Nanobody variants against a Hymenobacter DUF3427 domain-containing protein

Target sequence: MKTLTVMYRPSRTYTSDSLIVNKLYSRRDLRELFAINDATINTGVFRPKGTNSVWLFVTEEKAADKIQYKDKLEGDILKWQGQLSGRTDKLIMSHATEHIELLVFYRHSKREYPSAAFRYLGRFEYESHQAGKPTSFLLVVNKE

Starting nanobody sequence: EVQLVESGGGLVQAGGSLRLSCVASGITDFRDLNAWYRQPPGNERDWVATIVNGNIYYADSVKGRFTVSRDNAKNTLYLQMNSLEPEDTATYYCWDFTNNIWGQGTLVTVSS

The two are predicted to dock like this:
Amino acid sequence: MKTLTVMYRPSRTYTSDSLIVNKLYSRRDLRELFAINDATINTGVFRPKGTNSVWLFVTEEKAADKIQYKDKLEGDILKWQGQLSGRTDKLIMSHATEHIELLVFYRHSKREYPSAAFRYLGRFEYESHQAGKPTSFLLVVNKE
Amino acid sequence: EVQLVESGGGLVQAGGSLRLSCVASGITDFRDLNAWYRQPPGNERDWVATIVNGNIYYADSVKGRFTVSRDNAKNTLYLQMNSLEPEDTATYYCWDFTNNIWGQGTLVTVSS
């Protein structure tokens, strides 16, 4: 039996218009809110079809040396490693010129919040990267 | 060969000031992607401040007391630390994002 979702879908292309900063969202919550059936939402980088939004699902992670972090929010700065394949790297780097927003969903561990949820941090801007496999990014909170 | 060398650490009384330096060598483009971290004794390495593309960001615990600056002609990143507290005792590290390298650290001890 399929459940019909009766959720508001914005006519605008930016999903941030329907999200509340600091609210918790699981992937299930987001699927229901935006009527998403695409299984790629289960990856770290997801672009909801028909929108100008890219969702980054970030779980804090230390590097192999146990000293550095691969993925970590430090104040307004997100240190984040992209996909191993590099498939989305150009999208991240050029998001602003393409008029695409980057939205960050962040947690310290898979168990930090009920239902494997993330805290929605709002929009971020690409600042820089270091080439690699995966590419290492610095993204900064968009306060405007 | 790319190196970062921190200096300027030492023993200081609470309320005092220190200025740390991080000198980059072997880098022809010491750009706006550098940070200070610190590791208190027996604790994990904590973020202190970052300069990225001309903007400077500080950890809440140091805002108003610490100031980051850079001298591009000298390939040097600075951390001016004022109103030091015993909780600021740590080994301070410089980090360069572009080359993904760390300095070896400089110890700051703040006594009460």

The site spans target strand residues Glu74, Ile77, Lys79, Glu127 to Gln130, Ser136 to Leu138 and Val140, with loop residues including Asp65, Ile67, Gln68, Gly75 and Asp76. The nanobody meets it with its three binding loops (CDRs) and its framework. Numbering is sequential along each chain rather than by an antibody scheme. All structures and outcomes here come from prediction, not from measurement. Mutations are always in the binder, and each variant is built on and compared with the parent sequence, the best design up to that point.

The first variant is p.Leu33Ile/p.Tyr57Phe. In CDR1, Leu33 rests against target Ser128 and Leu138, while Tyr57 in CDR2 lies on target Asp76, Ile77 and Val140. Predicted binding by this variant far surpasses that of the starting design, and it becomes the parent sequence. Ile33 keeps only Leu138, Phe57 keeps the tyrosine's partners, and binder Phe97 gains a backbone hydrogen bond to target Gln130. A ring without a hydroxyl may suit the nonpolar Ile77 and Val140, though neither mutation is tested alone.

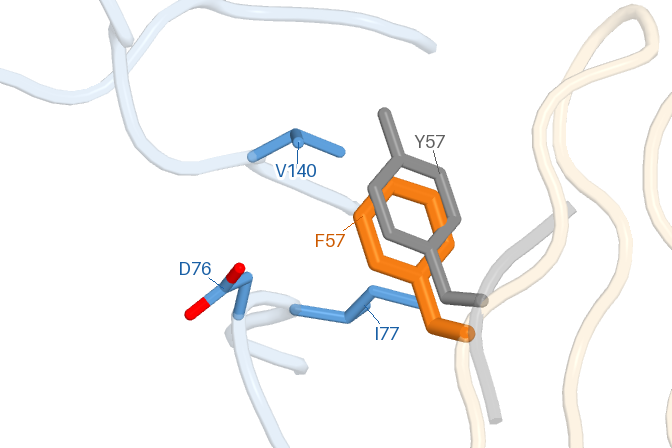
Close-up of p.Tyr57Phe with target Asp76, Ile77 and Val140, showing the old side chain in gray, the new one in orange and target residues in blue. Each close-up shows one of several predicted models, with close polar atoms joined by dashes; some don't hold up in repeat predictions, and the text doesn't count them.

In p.Ile33Leu/p.Phe97Tyr, the replaced Ile33 touches target Leu138, and Phe97 in CDR3 covers target Ser128, His129, Gln130 and Leu138, with its backbone bonded to Gln130. Think of this pair as a large downgrade to predicted binding. No reliable complex emerges. Since the starting design accommodates Leu33, the added hydroxyl at 97 is the likelier, though unproven, cause.

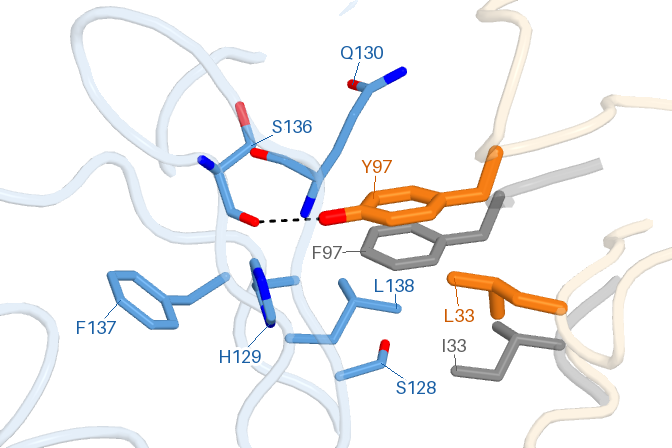
Close-up of p.Ile33Leu/p.Phe97Tyr with target Ser128 to Gln130 and Ser136 to Leu138.

The mutation p.Ile33Phe puts an aromatic ring in place of the branched side chain beside target Leu138. Carrying it, the binder forms a predicted interaction that is much weaker than that of the parent sequence. Its position on the target is uncertain. A space that takes leucine or isoleucine may be too tight for a rigid ring.

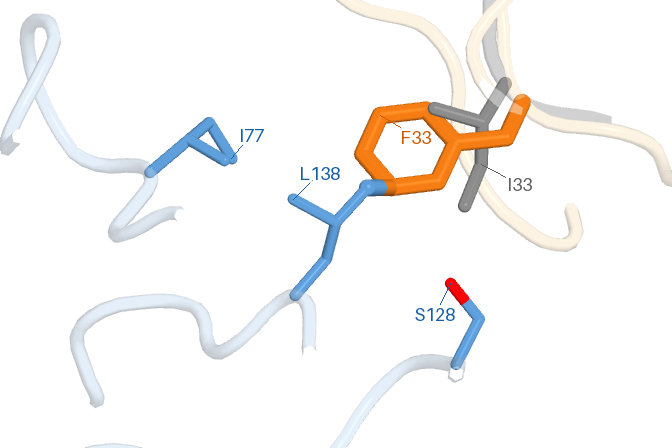
Close-up of p.Ile33Phe with target Ile77, Ser128 and Leu138.

The variant p.Val52Gly/p.Phe57Tyr alters CDR2, where Val52 contacts target Glu127 and Leu138, and Phe57 contacts Asp76, Ile77 and Val140. Upon these changes, the complex is expected to form far less readily. The binder finds no convincing placement. Glycine removes a packing side chain and may loosen the loop, but the restored hydroxyl at 57 could also contribute.

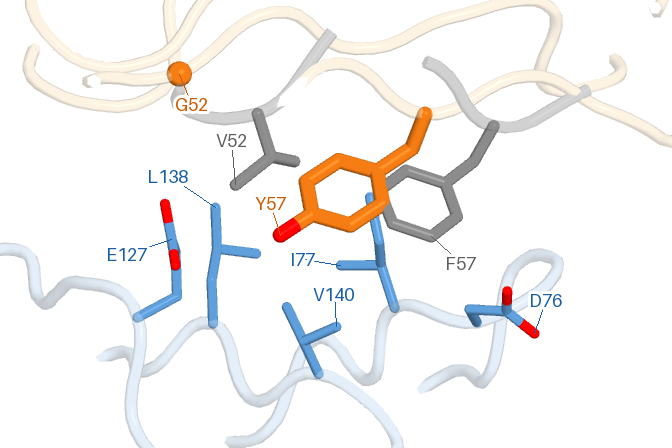
Close-up of p.Val52Gly/p.Phe57Tyr with target Asp76, Ile77, Glu127, Leu138 and Val140.

With p.Asn55Arg, a CDR2 residue that has no lasting target contact becomes long and positively charged. Modelled binding by this variant surpasses that of the parent sequence, which it replaces. Arg55 forms a salt bridge with target Glu127. Arginine's reach and charge probably explain the gain, adding a partner for a carboxylate that binder Asn53 already hydrogen bonds to.

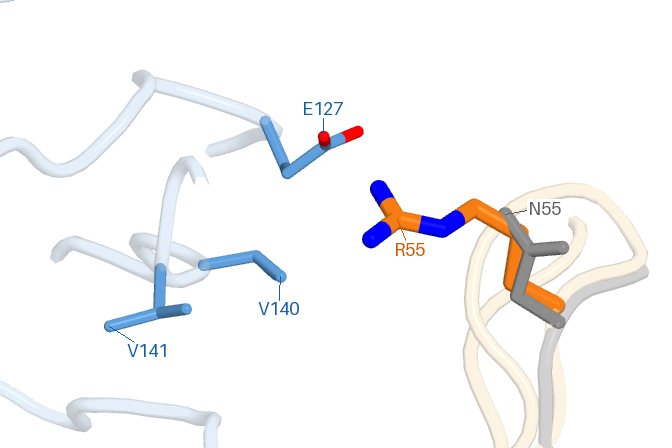
Close-up of p.Asn55Arg with target Glu127, Val140 and Val141.

The mutation p.Val52Phe enlarges the side chain lying against target Glu127 and Leu138. Think of it as a steep downgrade to computed binding. No dependable bound arrangement is found. The ring plausibly crowds the place where CDR2 approaches Glu127.

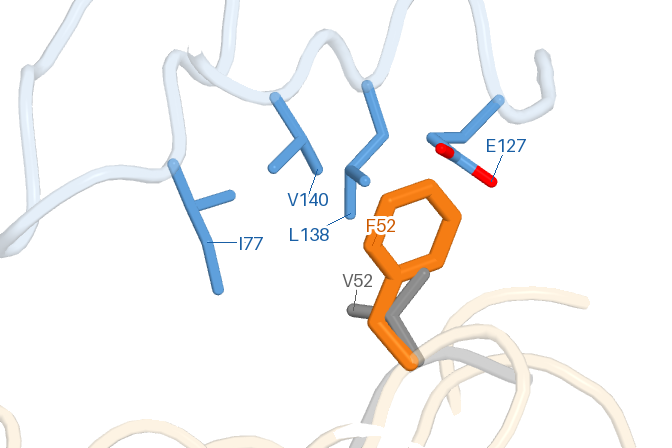
Close-up of p.Val52Phe, laid onto the parent sequence's pose, with target Ile77, Glu127, Leu138 and Val140.

In p.Asn53Ile/p.Arg55Tyr, both replaced residues engage target Glu127, Asn53 by a hydrogen bond and Arg55 by its salt bridge. Carrying these mutations, the binder is predicted to interact far more weakly than the parent sequence does. The complex is unresolved. Isoleucine's side chain cannot donate a hydrogen bond and tyrosine has no positive charge, so Glu127 presumably loses its polar support.

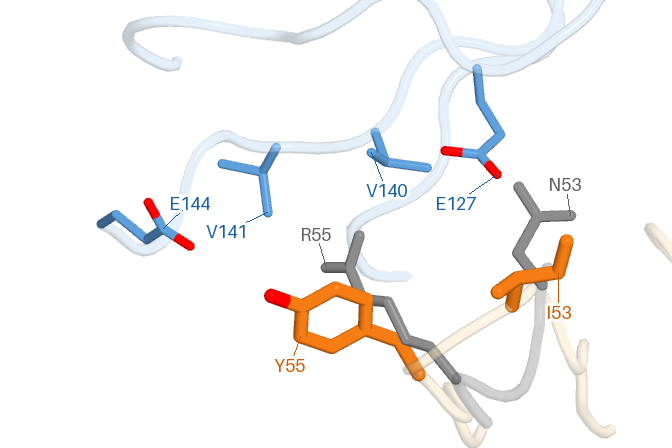
Close-up of p.Asn53Ile/p.Arg55Tyr with target Glu127, Val140, Val141 and Glu144.

The variant p.Asp32Ser/p.Phe97Trp changes Asp32, a CDR1 residue without a persistent target contact, and Phe97, which lies over target Ser128 to Gln130 and Leu138. Upon this change, the modelled complex forms more readily, and the variant becomes the parent sequence. Ser32 also stays off the target, whereas Trp97 extends its packing to Ser136 and Phe137, without the backbone bond to Gln130. Binder Tyr37 and Trp95 pick up target Gln68, and Asn53 regains a bond to the Glu127 backbone, while Asn100 leaves Gln130. The broader ring probably covers these strands better, although removing the charge at 32 may also help.

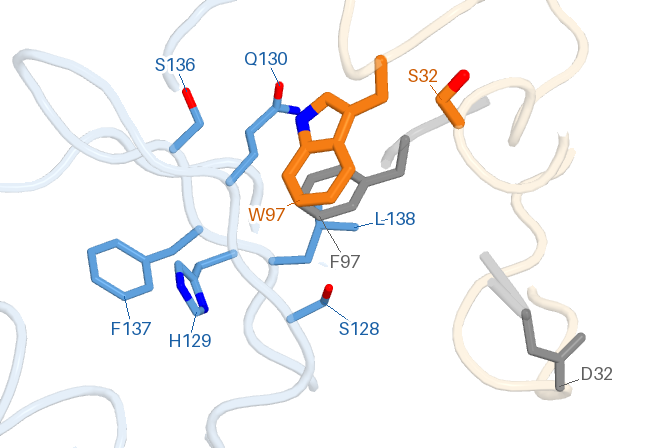
Close-up of p.Asp32Ser/p.Phe97Trp with target Ser128 to Gln130 and Ser136 to Leu138.

The mutation p.Thr50Leu replaces a small CDR2 residue that sits on target Ile77. Predicted binding by this variant trails that of the parent sequence by a wide margin. Leu50 still touches Ile77, but binder Tyr37 loses its bond to Gln68, Arg45 leaves Ile67 and Val52 leaves Leu138. Binder Asp46 comes near the like-charged target Glu74. The extra bulk seems to shift the binder, at a cost that new contacts from Ile33 to target Leu138 and Glu44 to target Tyr69 do not repay.

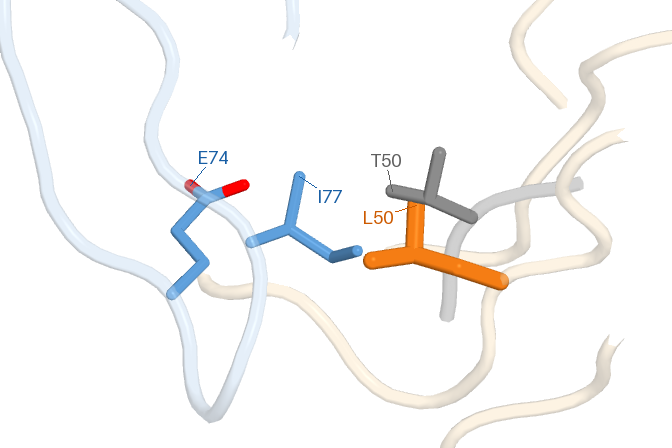
Close-up of p.Thr50Leu with target Glu74 and Ile77.

In p.Asn53Ser/p.Arg55Tyr, the outgoing Asn53 bonds to both the backbone and side chain of target Glu127, and Arg55 pairs with its charge. Think of the combination as a major downgrade to expected binding. The prediction settles on no clear complex. Serine may be too short to stand in for asparagine, but both variants at 53 also carry Tyr55, so the effects cannot be separated.

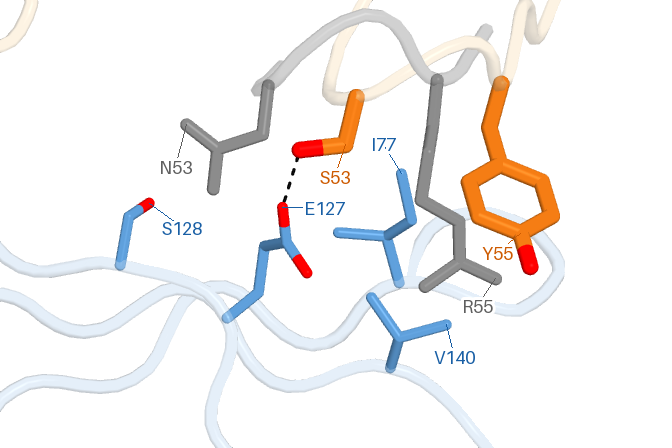
Close-up of p.Asn53Ser/p.Arg55Tyr with target Ile77, Glu127, Ser128 and Val140.

The variant p.Arg55Gln/p.Phe57Val replaces the salt-bridge partner of target Glu127 and the ring resting on target Ile77 and Val140. Carrying it, the binder forms a much weaker modelled interaction than the parent sequence does. No trustworthy placement results. Glutamine lacks the charge, and valine probably covers too little of the nonpolar patch.

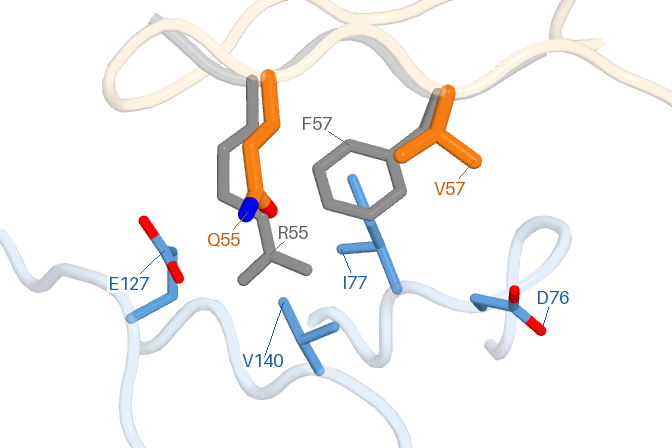
Close-up of p.Arg55Gln/p.Phe57Val, laid onto the parent sequence's pose, with target Asp76, Ile77, Glu127 and Val140.

With p.Arg55Lys/p.Trp97Phe, the residues exchanged are the arginine paired with target Glu127 and the tryptophan spanning target Ser128 to Gln130 and Ser136 to Leu138. Upon these mutations, the complex is predicted to form much less readily. Lys55 holds no lasting contact, and Phe97 recovers its backbone bond to Gln130 but gives up Ser136 and Phe137. Binder Tyr37, Val52 and Trp102 lose their links to target Gln68, Leu138 and Asp65, respectively. Charge alone appears insufficient at 55, perhaps because lysine lacks arginine's broad hydrogen-bonding tip, though the smaller ring may share the blame.

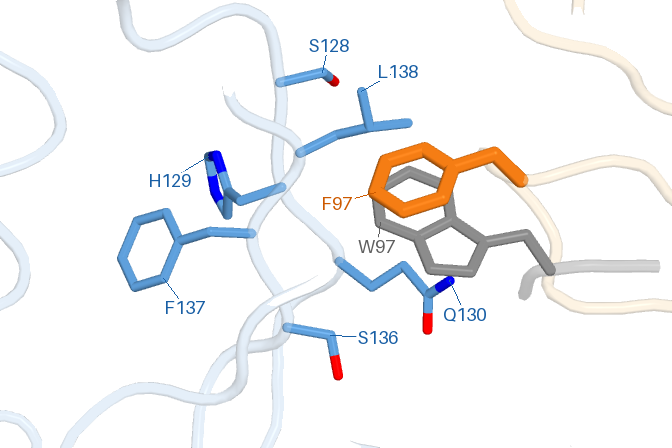
Close-up of p.Trp97Phe with target Ser128 to Gln130 and Ser136 to Leu138.

In p.Val52Ile/p.Trp97Met, the replaced valine touches target Glu127 and Leu138, and the tryptophan lies across the strands bearing His129 and Phe137. Computed binding by this variant falls far behind that of the parent sequence. Ile52 trades Leu138 for Ile77, and Met97 retains only His129 and Leu138. Binder Tyr37 and Trp95 lose target Gln68, and Trp102 loses Asp65. A flexible chain seems a poor substitute for a flat ring, and the larger residue at 52 may add to the loss.

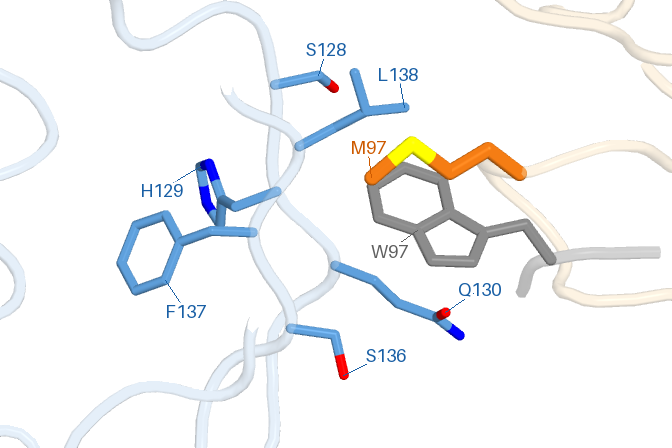
Close-up of p.Trp97Met with target Ser128 to Gln130 and Ser136 to Leu138.

The variant p.Phe57Val/p.Trp97His changes the ring on target Ile77 and Val140 together with the ring on target Ser128 to Gln130 and Ser136 to Leu138. Think of it as a large downgrade to modelled binding. The binder has no well-defined position. Both replacements are smaller and histidine is more polar, so packing probably suffers at both patches.

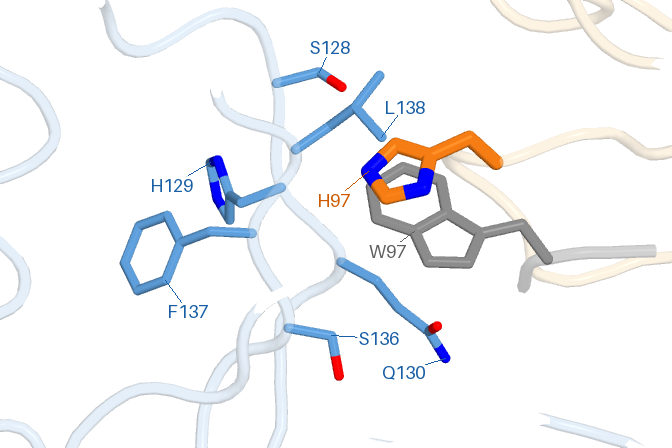
Close-up of p.Trp97His with target Ser128 to Gln130 and Ser136 to Leu138.

The mutation p.Trp97Thr changes only the CDR3 residue covering target Ser128 to Gln130 and Ser136 to Leu138. Carrying it, the binder forms a predicted interaction far weaker than that of the parent sequence. No credible complex is obtained. Threonine is presumably too small to span the strands, and this single mutation shows how much the design depends on position 97.

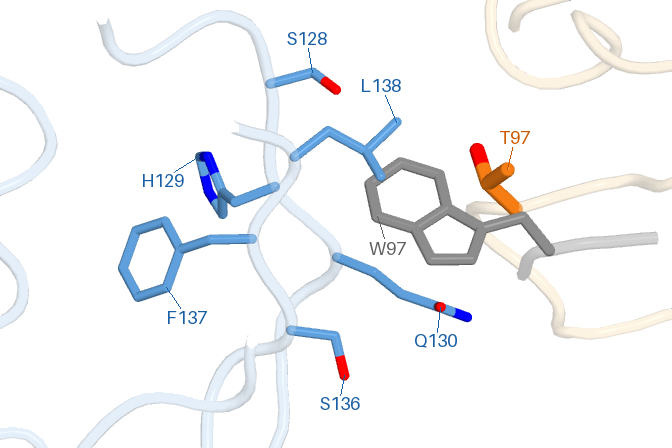
Close-up of p.Trp97Thr with target Ser128 to Gln130 and Ser136 to Leu138.

The best design overall is p.Asp32Ser/p.Leu33Ile/p.Asn55Arg/p.Tyr57Phe/p.Phe97Trp. Its interface is confidently modelled, and its predicted binding is far better than that of the starting design.

Final nanobody sequence: EVQLVESGGGLVQAGGSLRLSCVASGITDFRSINAWYRQPPGNERDWVATIVNGRIFYADSVKGRFTVSRDNAKNTLYLQMNSLEPEDTATYYCWDWTNNIWGQGTLVTVSS

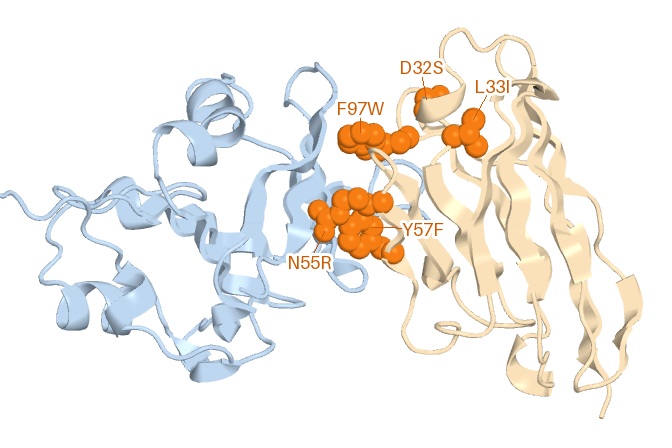
The whole final complex, with the target in pale blue, the binder in pale orange and side chains that differ from the start as orange spheres.

Against this target, the predictions favor a broad aromatic side chain at binder position 97, with tryptophan covering target Ser128 to Gln130 and Ser136 to Leu138. They favor Arg55 and Asn53 as polar partners for target Glu127, and Phe57 on target Ile77 and Val140. Compact side chains suit the positions between them: Thr50, Val52 and Ile33. The framework supplies the rest, though it is never mutated here. Its Tyr37 bonds to target Gln68, Glu74 and Lys79, Arg45 meets Ile67, Trp47 lies on Glu74 and Gly75, and Trp102 engages Asp65, Ile67 and Gln68.

The predictions most directly disfavor phenylalanine at 33 or 52, leucine at 50 and threonine at 97. On the less certain evidence of paired mutations, they also disfavor glycine or isoleucine at 52, replacing Asn53, exchanging Arg55 even for lysine, valine or tyrosine at 57, and tyrosine, histidine or methionine at 97.